# Fitting a helical minibinder to an APCDD1 domain

The site poses a problem of mixed chemistry: its strands expose nonpolar side chains among acidic, basic and polar ones. A binder has to cover the greasy surface without stranding the neighbouring charges. The target is an APCDD1 domain-containing protein from Hyphomicrobiales, and the binder is a 72-residue minibinder that meets it with helices 2 and 3.

Target sequence: MKRLVLAGLLGATMAGGAAAQDSPLTGYWRGTYDCAQGLTGLNLTVRQFFGDSVEAVFHFYAVPQNPGVPTGCFKMSGRLDPATGAFFLESDESRWLVQPPNYVVVNFHGMLNRDGRAMRGQVDGPGCTRFALQRLERPPLAPEACTSALNLSGR

Starting binder: DDEDRRALRELIDAVLAAIDRGDREAFRRAFDRLIARMRKSLETDGYDDFEASWDEFAARYFERRRELEARQ

Backbone model:
């Protein structure tokens, strides 16, 4: 009994069998955020690497409640602590993939919920408040420039 | 408790000092220590206190990043 527990691989073996459990942020996320332009749609594609390093593409677009928002996307990088679900993502103006006129990148930070299906937090930018995202099972529609920079499946 | 909160504050300060110096290795070490300490404190203070501390770190971190970027 103790030696089976010391083998310690039962939990790790089960976790190792599922890609989502190995990389709790890796995947596709959709929801909204609020900034100076008002309520805005957000698709976030995330890839987690060794340790706690994270890369992402922040793809924003208009929602029916705020149809004047242009489409854009930029690359981000950051860190996740899997034990607590805390993370941050940051960008800079050199990382635009599709930039509409008069837009600047934002940063954000938040918490992944315990079941790994939702994240929420605050957007760090002019007139920004909160974001909330839910995990998607499939990649959402996006301009090719926004999807080619961080493809989660191999070709 | 009070000692745990002081330790977290000191670790946040160490991360910011590393950013001020532009020392990437010091940043990684300080950030890893901050996160390790926050994992420990989550068990004693709960998620609401943890989230508030995380928000404080992020606010200070991103403000410092903007300040450094603006100096170019």
């Amino acid at each position: 009994m103790k030696r089976l527990v010391l083998a310690g691989l039962l939990g790790a073996t089960m976790a190792g069998g599922a890609a989502a459990q190995d990389s709790p942020l890796t995947g596709y996320w959709r929801g909204t955020y609020d900034c100076a332009q008002g309520l805005t749609g957000l698709n976030l594609t995330v890839r987690q690497f060794f340790g706690d390093s994270v890369e992402a593409v922040f793809h924003f677009y208009a929602v029916p409640q705020n149809p004047g928002v242009p489409t854009g996307c930029f690359k981000m990088s950051g860190r996740l602590d899997p034990a607590t679900g805390a993370f941050f993502l940051e960008s800079d103006e050199s990382r635009w993939l599709v930039q509409p006129p008069n837009y600047v990148v934002v940063n954000f930070h938040g918490m992944l919920n315990r079941d790994g299906r939702a994240m929420r937090g605050q957007v760090d930018g002019p007139g920004c408040t909160r974001f909330a995202l839910q995990r998607l099972e499939r990649p959402p529609l996006a301009p090719e420039a926004c999807t080619s920079a961080l493809n989660l499946s191999g070709r | 408790d009070d000692e745990d909160r002081r330790a977290l504050r000191e670790l946040i300060d160490a991360v910011l000092a590393a950013i001020d110096r532009g020392d990437r290795e010091a940043f990684r070490r300080a950030f890893d220590r901050l996160i390790a300490r926050m994992r420990k404190s989550l068990e004693t203070d709960g998620y609401d206190d943890f989230e508030a501390s995380w928000d404080e770190f992020a606010a200070r971190y991103f403000e410092r990043r903007r300040e450094l970027e603006a100096r170019q």

All structures here are computer models, and all effects on binding are predicted from them rather than measured. Each trial makes substitutions in the binder and is compared with the parent sequence, the best design up to that point.

## Trial 1: W54T

W54T is predicted to impair binding. On helix 3, the tryptophan lies against target A86, F87 and F88 and hydrogen-bonds to the backbone of F87 and G110. The variant has no reliable bound model, probably because threonine is too short to span this patch.

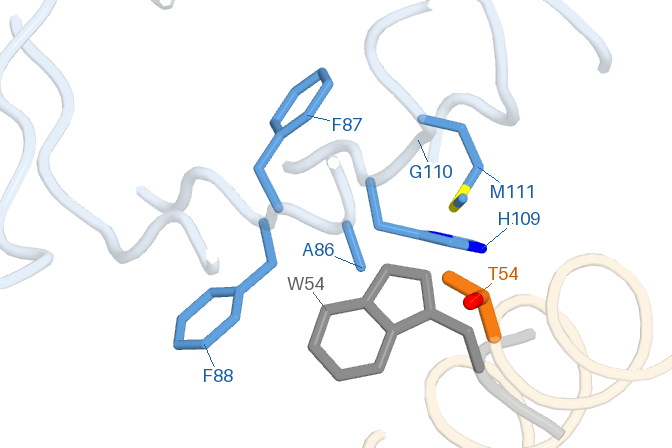
W54T laid onto the parent's pose near target A86, F87, F88 and G110, with the old side chain gray, the new one orange and target residues blue. These views use one predicted model apiece and draw its polar contacts as dashes; a bond that most other predictions lack is treated as absent in the text.

## Trial 2: L42Y and D55Q

Together, L42Y and D55Q are expected to reduce affinity sharply. In the parent sequence, L42 on helix 2 rests on target T84, while D55 on helix 3 hydrogen-bonds to target H109 and Q122. The variant cannot be placed with confidence. Added bulk or lost charge could be responsible, and the two substitutions cannot be separated.

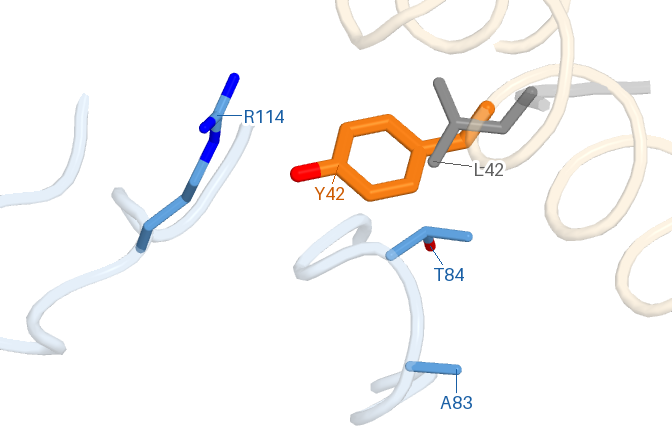
L42Y laid onto the parent's pose near target A83, T84 and R114.

## Trial 3: F57V

The F57V variant is a poorer predicted binder. F57 on helix 3 only grazes target F88, yet with valine the binding mode becomes uncertain. So marginal a contact explains little; the ring may also support neighbouring binder side chains.

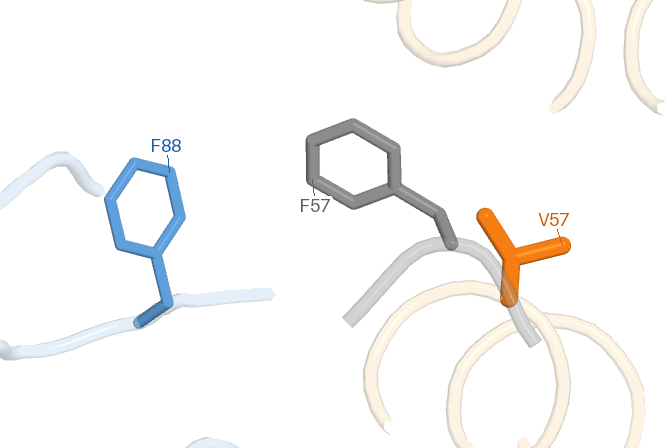
F57V beside target F88.

## Trial 4: F31D

F31D is predicted to impair binding severely. The helix 2 ring sits against target R79 and F88, and no convincing complex emerges with aspartate. An acid could in principle pair with the arginine, but it apparently cannot replace a broad nonpolar face.

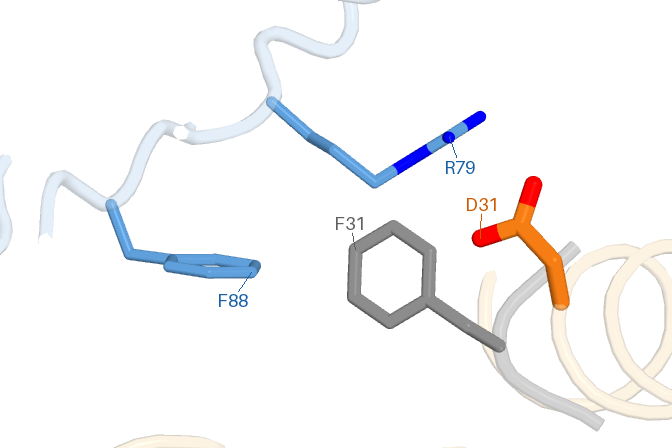
F31D laid onto the parent's pose near target R79 and F88.

## Trial 5: D48E and R65K

With D48E and R65K, the design is a far better predicted binder and becomes the parent sequence. Both lie on helix 3. Position 48 makes no lasting target contact with either acid, and position 65 forms a salt bridge to target E90 with either base. The contacts do not explain the gain, and this trial alone cannot apportion it.

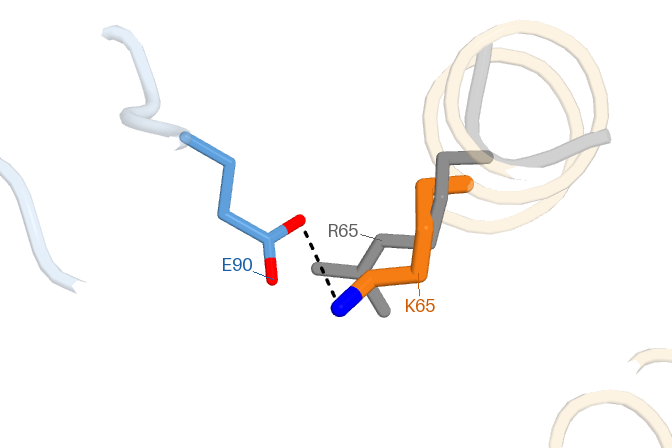
R65K beside target E90.

## Trial 6: L8I and D55S

Combining L8I with D55S is expected to reduce affinity. Position 8 on helix 1 stays clear of the target. Serine 55 keeps the hydrogen bond to target H109 but drops the one to Q122. Binder R39 also loses its packing against target T84, and binder W54 its hydrogen bond to target G110, suggesting a looser fit.

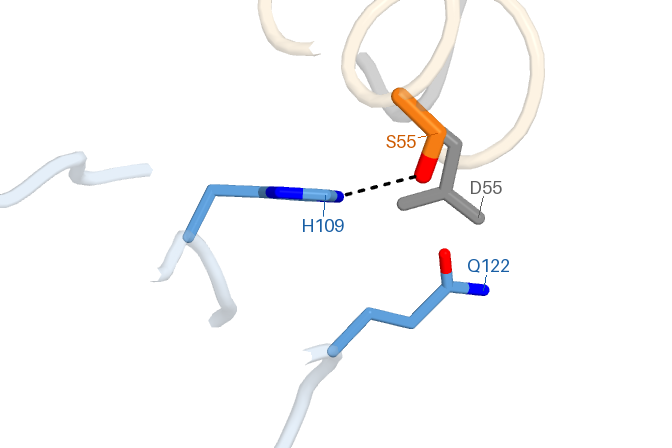
D55S beside target H109 and Q122.

## Trial 7: D55S

On its own, D55S is predicted to impair binding. Serine touches and hydrogen-bonds to target H109, but the link to target Q122 is again missing. In this parent sequence, the longer, charged aspartate seems better suited to bridging both residues.

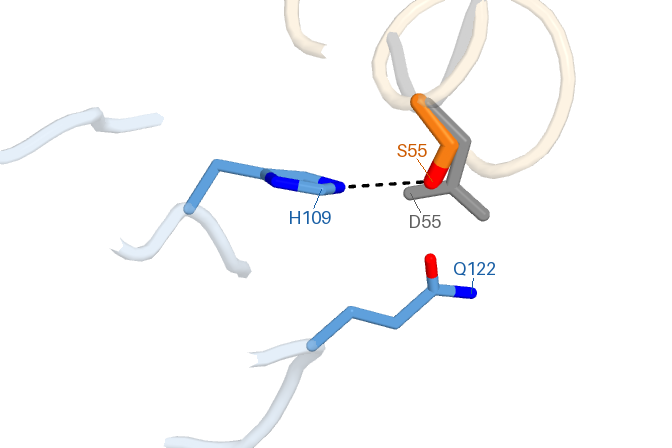
The single substitution D55S with target H109 and Q122.

## Trial 8: D55R

D55R gives a much poorer predicted binder. Where aspartate engages target H109 and Q122, arginine yields no dependable bound arrangement. Its length and reversed charge probably both sit badly at this short-range polar contact.

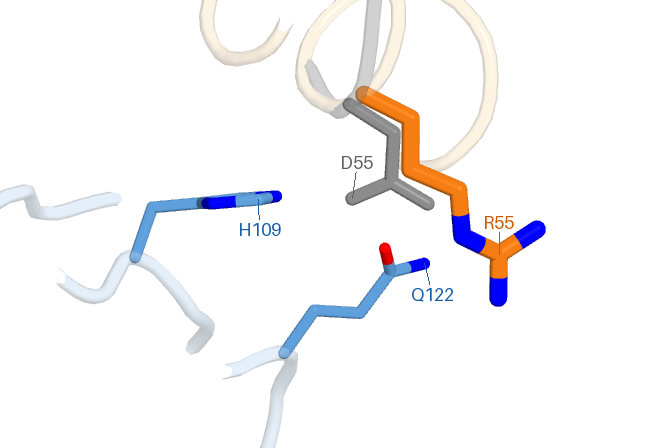
D55R laid onto the parent's pose near target H109 and Q122.

## Trial 9: F57K

F57K is expected to reduce affinity greatly. In the current parent sequence the ring lies against target F88, and the lysine variant has no trustworthy placement. Taken with F57V, this suggests that the position needs a large nonpolar side chain.

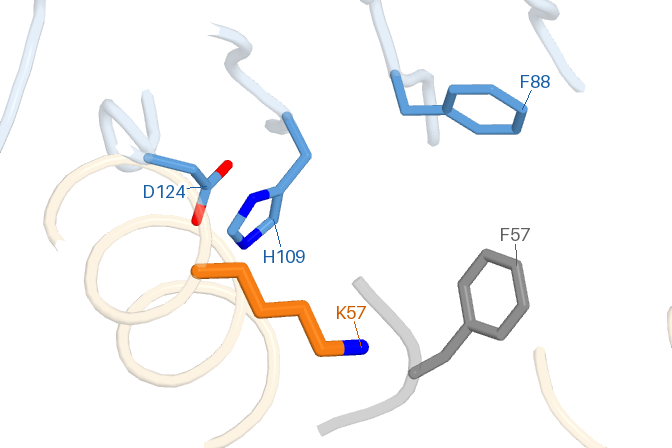
F57K laid onto the parent's pose near target F88, H109 and D124.

## Trial 10: E69R

E69R is predicted to improve binding and is carried forward. Near the end of helix 3, the glutamate sits close to another acid, target D92. Arginine packs against that residue instead. No salt bridge appears, so relief of charge repulsion is a likely explanation.

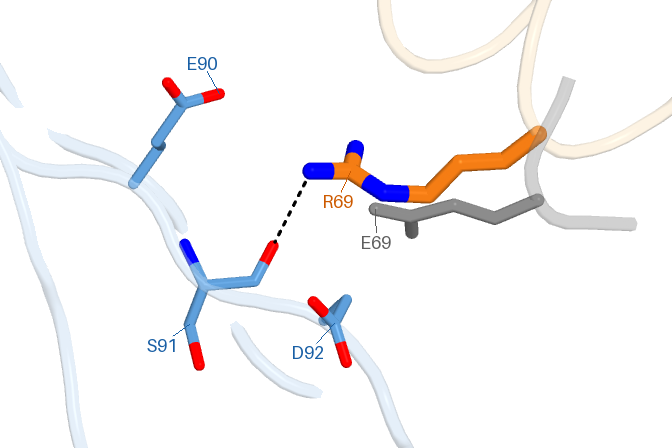
E69R beside target E90, S91 and D92.

## Trial 11: L42A

The L42A variant is a far poorer predicted binder. Alanine gives up leucine's contact with target T84, and binder D55 loses its hydrogen bond to target Q122. Leucine's reach to the T84 loop may help hold both helices in position.

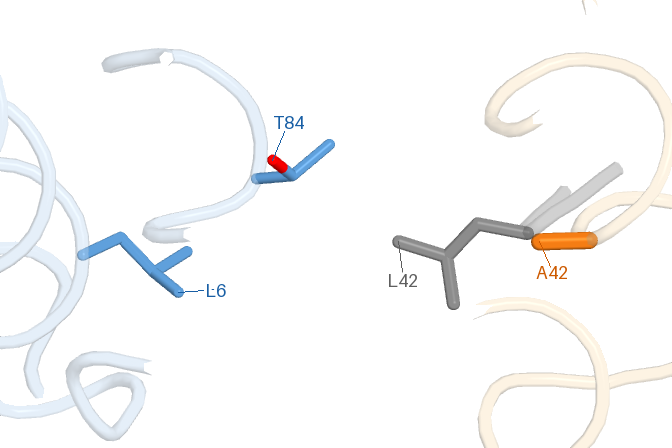
L42A with target L6 and T84.

## Trial 12: F50W

F50W is expected to reduce affinity. On helix 3, phenylalanine touches target T84, A86 and M111. Tryptophan keeps the latter two but loses T84, and the salt bridge from binder E51 to target R120 disappears. The larger ring may push this end of the helix out of place.

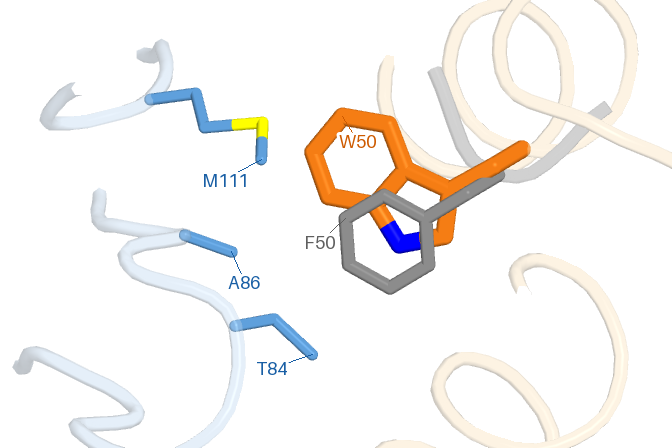
F50W beside target T84, A86 and M111.

## Trial 13: I35D

I35D is predicted to impair binding strongly. The isoleucine on helix 2 lies against target D81, and the variant gives no credible complex. Aspartate would put one carboxylate against another, so repulsion and lost packing are plausible causes.

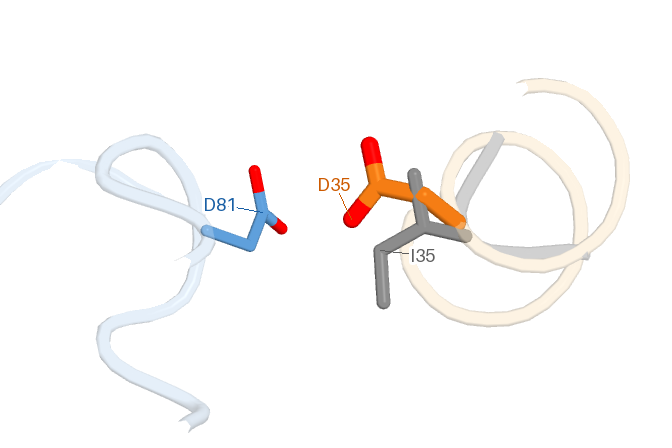
I35D laid onto the parent's pose near target D81.

## Trial 14: F27Q and R39F

F27Q with R39F makes a much poorer predicted binder. On helix 2, F27 leans on target R79, while R39 forms a salt bridge to target D81 and touches A83 and T84. How the variant would sit is unresolved. It removes both an aromatic contact and a charge pair, and either loss could matter.

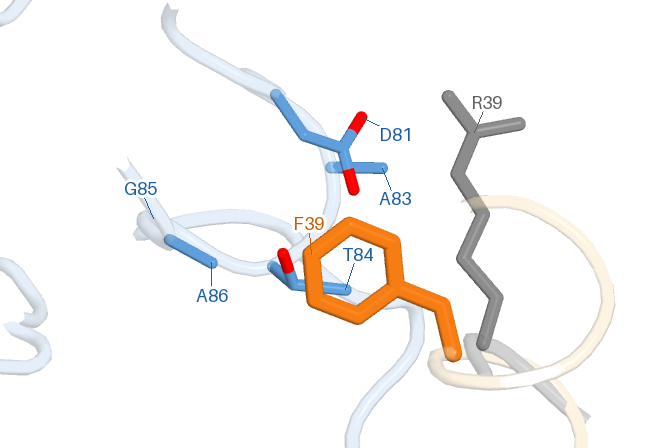
R39F laid onto the parent's pose near target D81, A83 and T84.

## Trial 15: R39E and F62H

The pair R39E and F62H is expected to reduce affinity steeply. R39E turns the partner of target D81 into a like charge. F62H puts a smaller, more polar ring where helix 3 covers target F88, E90, N107, F108 and D124. No reliable complex results, and neither substitution can be blamed alone.

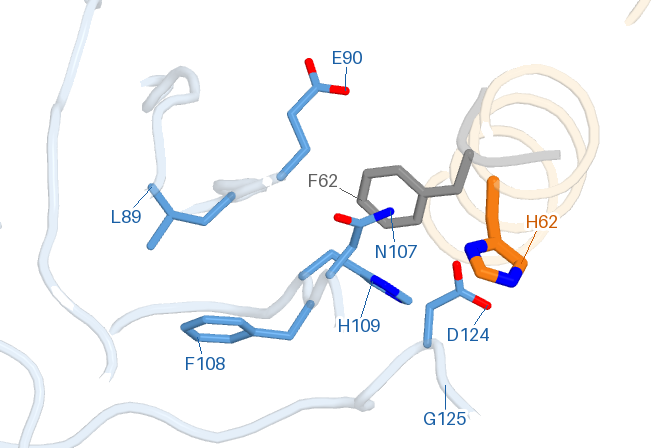
F62H laid onto the parent's pose near target E90, N107, F108 and D124.

## Trial 16: K65R

K65R is predicted to impair binding severely. Both residues pair with target E90, and binder F62 even gains a contact with target L89, so the contacts offer no explanation. Because binder E48 stays in place, this reversal isolates a preference for lysine and suggests that R65K contributes to the gain in trial 5.

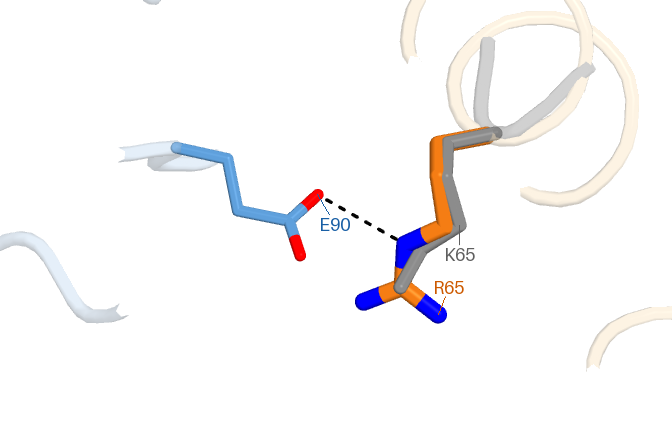
K65R beside target E90.

## Trial 17: L11R

L11R leaves predicted binding essentially unchanged, and the parent sequence keeps leucine. Neither side chain at this helix 1 position makes a persistent target contact, which fits the neutral result.

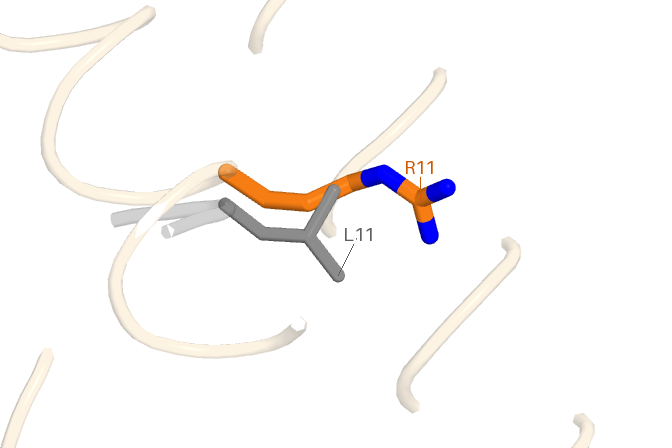
L11R, with no target residue close enough to be drawn.

## Trial 18: F50L

F50L is expected to enhance affinity and enters the parent sequence. Leucine keeps the contacts with target T84 and M111 but leaves A86. Binder F27 also loses touch with target R79, and binder F62 with target E90. These losses do not account for a gain, but alongside F50W the result suggests that a smaller nonpolar side chain fits more easily here.

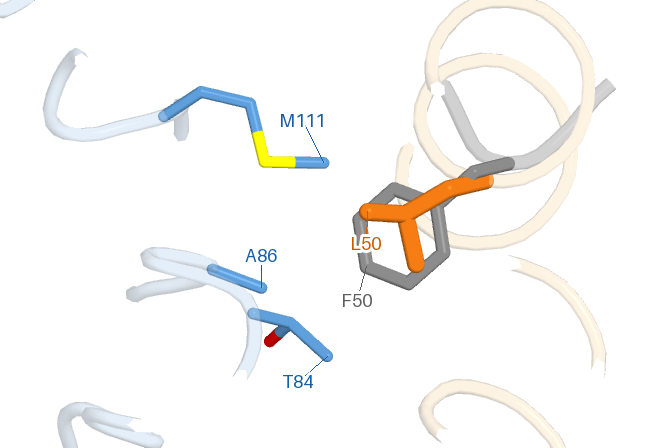
F50L beside target T84, A86 and M111.

## Trial 19: I35L and D55S

I35L with D55S gives a better predicted binder, and both substitutions are kept. Leucine preserves the packing against target D81, while serine engages target H109 without Q122. Farther along helix 3, R69 gains a salt bridge to target E90 and a hydrogen bond to the backbone of target S91, perhaps through a small shift of the binder.

D55S alone is unfavorable in trial 7, which makes I35L a tempting explanation. However, I35L is never tested alone, and the parent sequence now also carries E69R and F50L, so the effect of serine may depend on its surroundings.

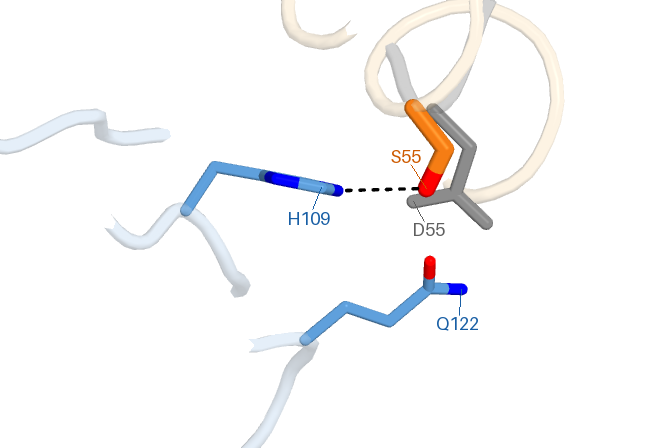
D55S in the double variant, beside target H109 and Q122.

## The final design

The best design comes from trial 19 and carries I35L, D48E, F50L, D55S, R65K and E69R. It is a far better predicted binder than the starting design, and its interface is modelled with confidence.

Final binder: DDEDRRALRELIDAVLAAIDRGDREAFRRAFDRLLARMRKSLETDGYEDLEASWSEFAARYFERKRELRARQ

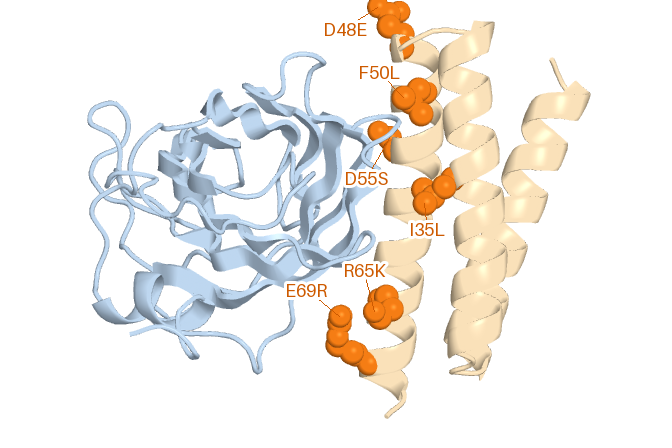
The whole final complex, with the target pale blue, the binder pale orange and the side chains that differ from the start as orange spheres.

## What this target wants from a binder

The predictions favor an aromatic cluster around target F88. Binder F31, W54 and F57 each fare better than the smaller or charged replacements tried, and Y61 and F62 extend the modelled cluster. Near target T84, they favor medium-sized nonpolar side chains: leucine over alanine at binder position 42, and leucine over phenylalanine or tryptophan at 50.

Around this core, the predictions favor positive charge facing the target's acids. Binder R39 meets target D81, K65 meets target E90, R66 meets target D124, and R69 reaches target E90 and D92, although R39 is never changed alone and R66 is untested. Charge is not the whole story, since lysine is strongly preferred to arginine at 65. Binder position 55 suits a short hydrogen-bonding partner for target H109, either aspartate or, in the final combination, serine. Position 35 suits an aliphatic side chain.

The models argue against acids beside target D81 or D92, arginine at binder position 55, and charges in place of the core's aromatic rings.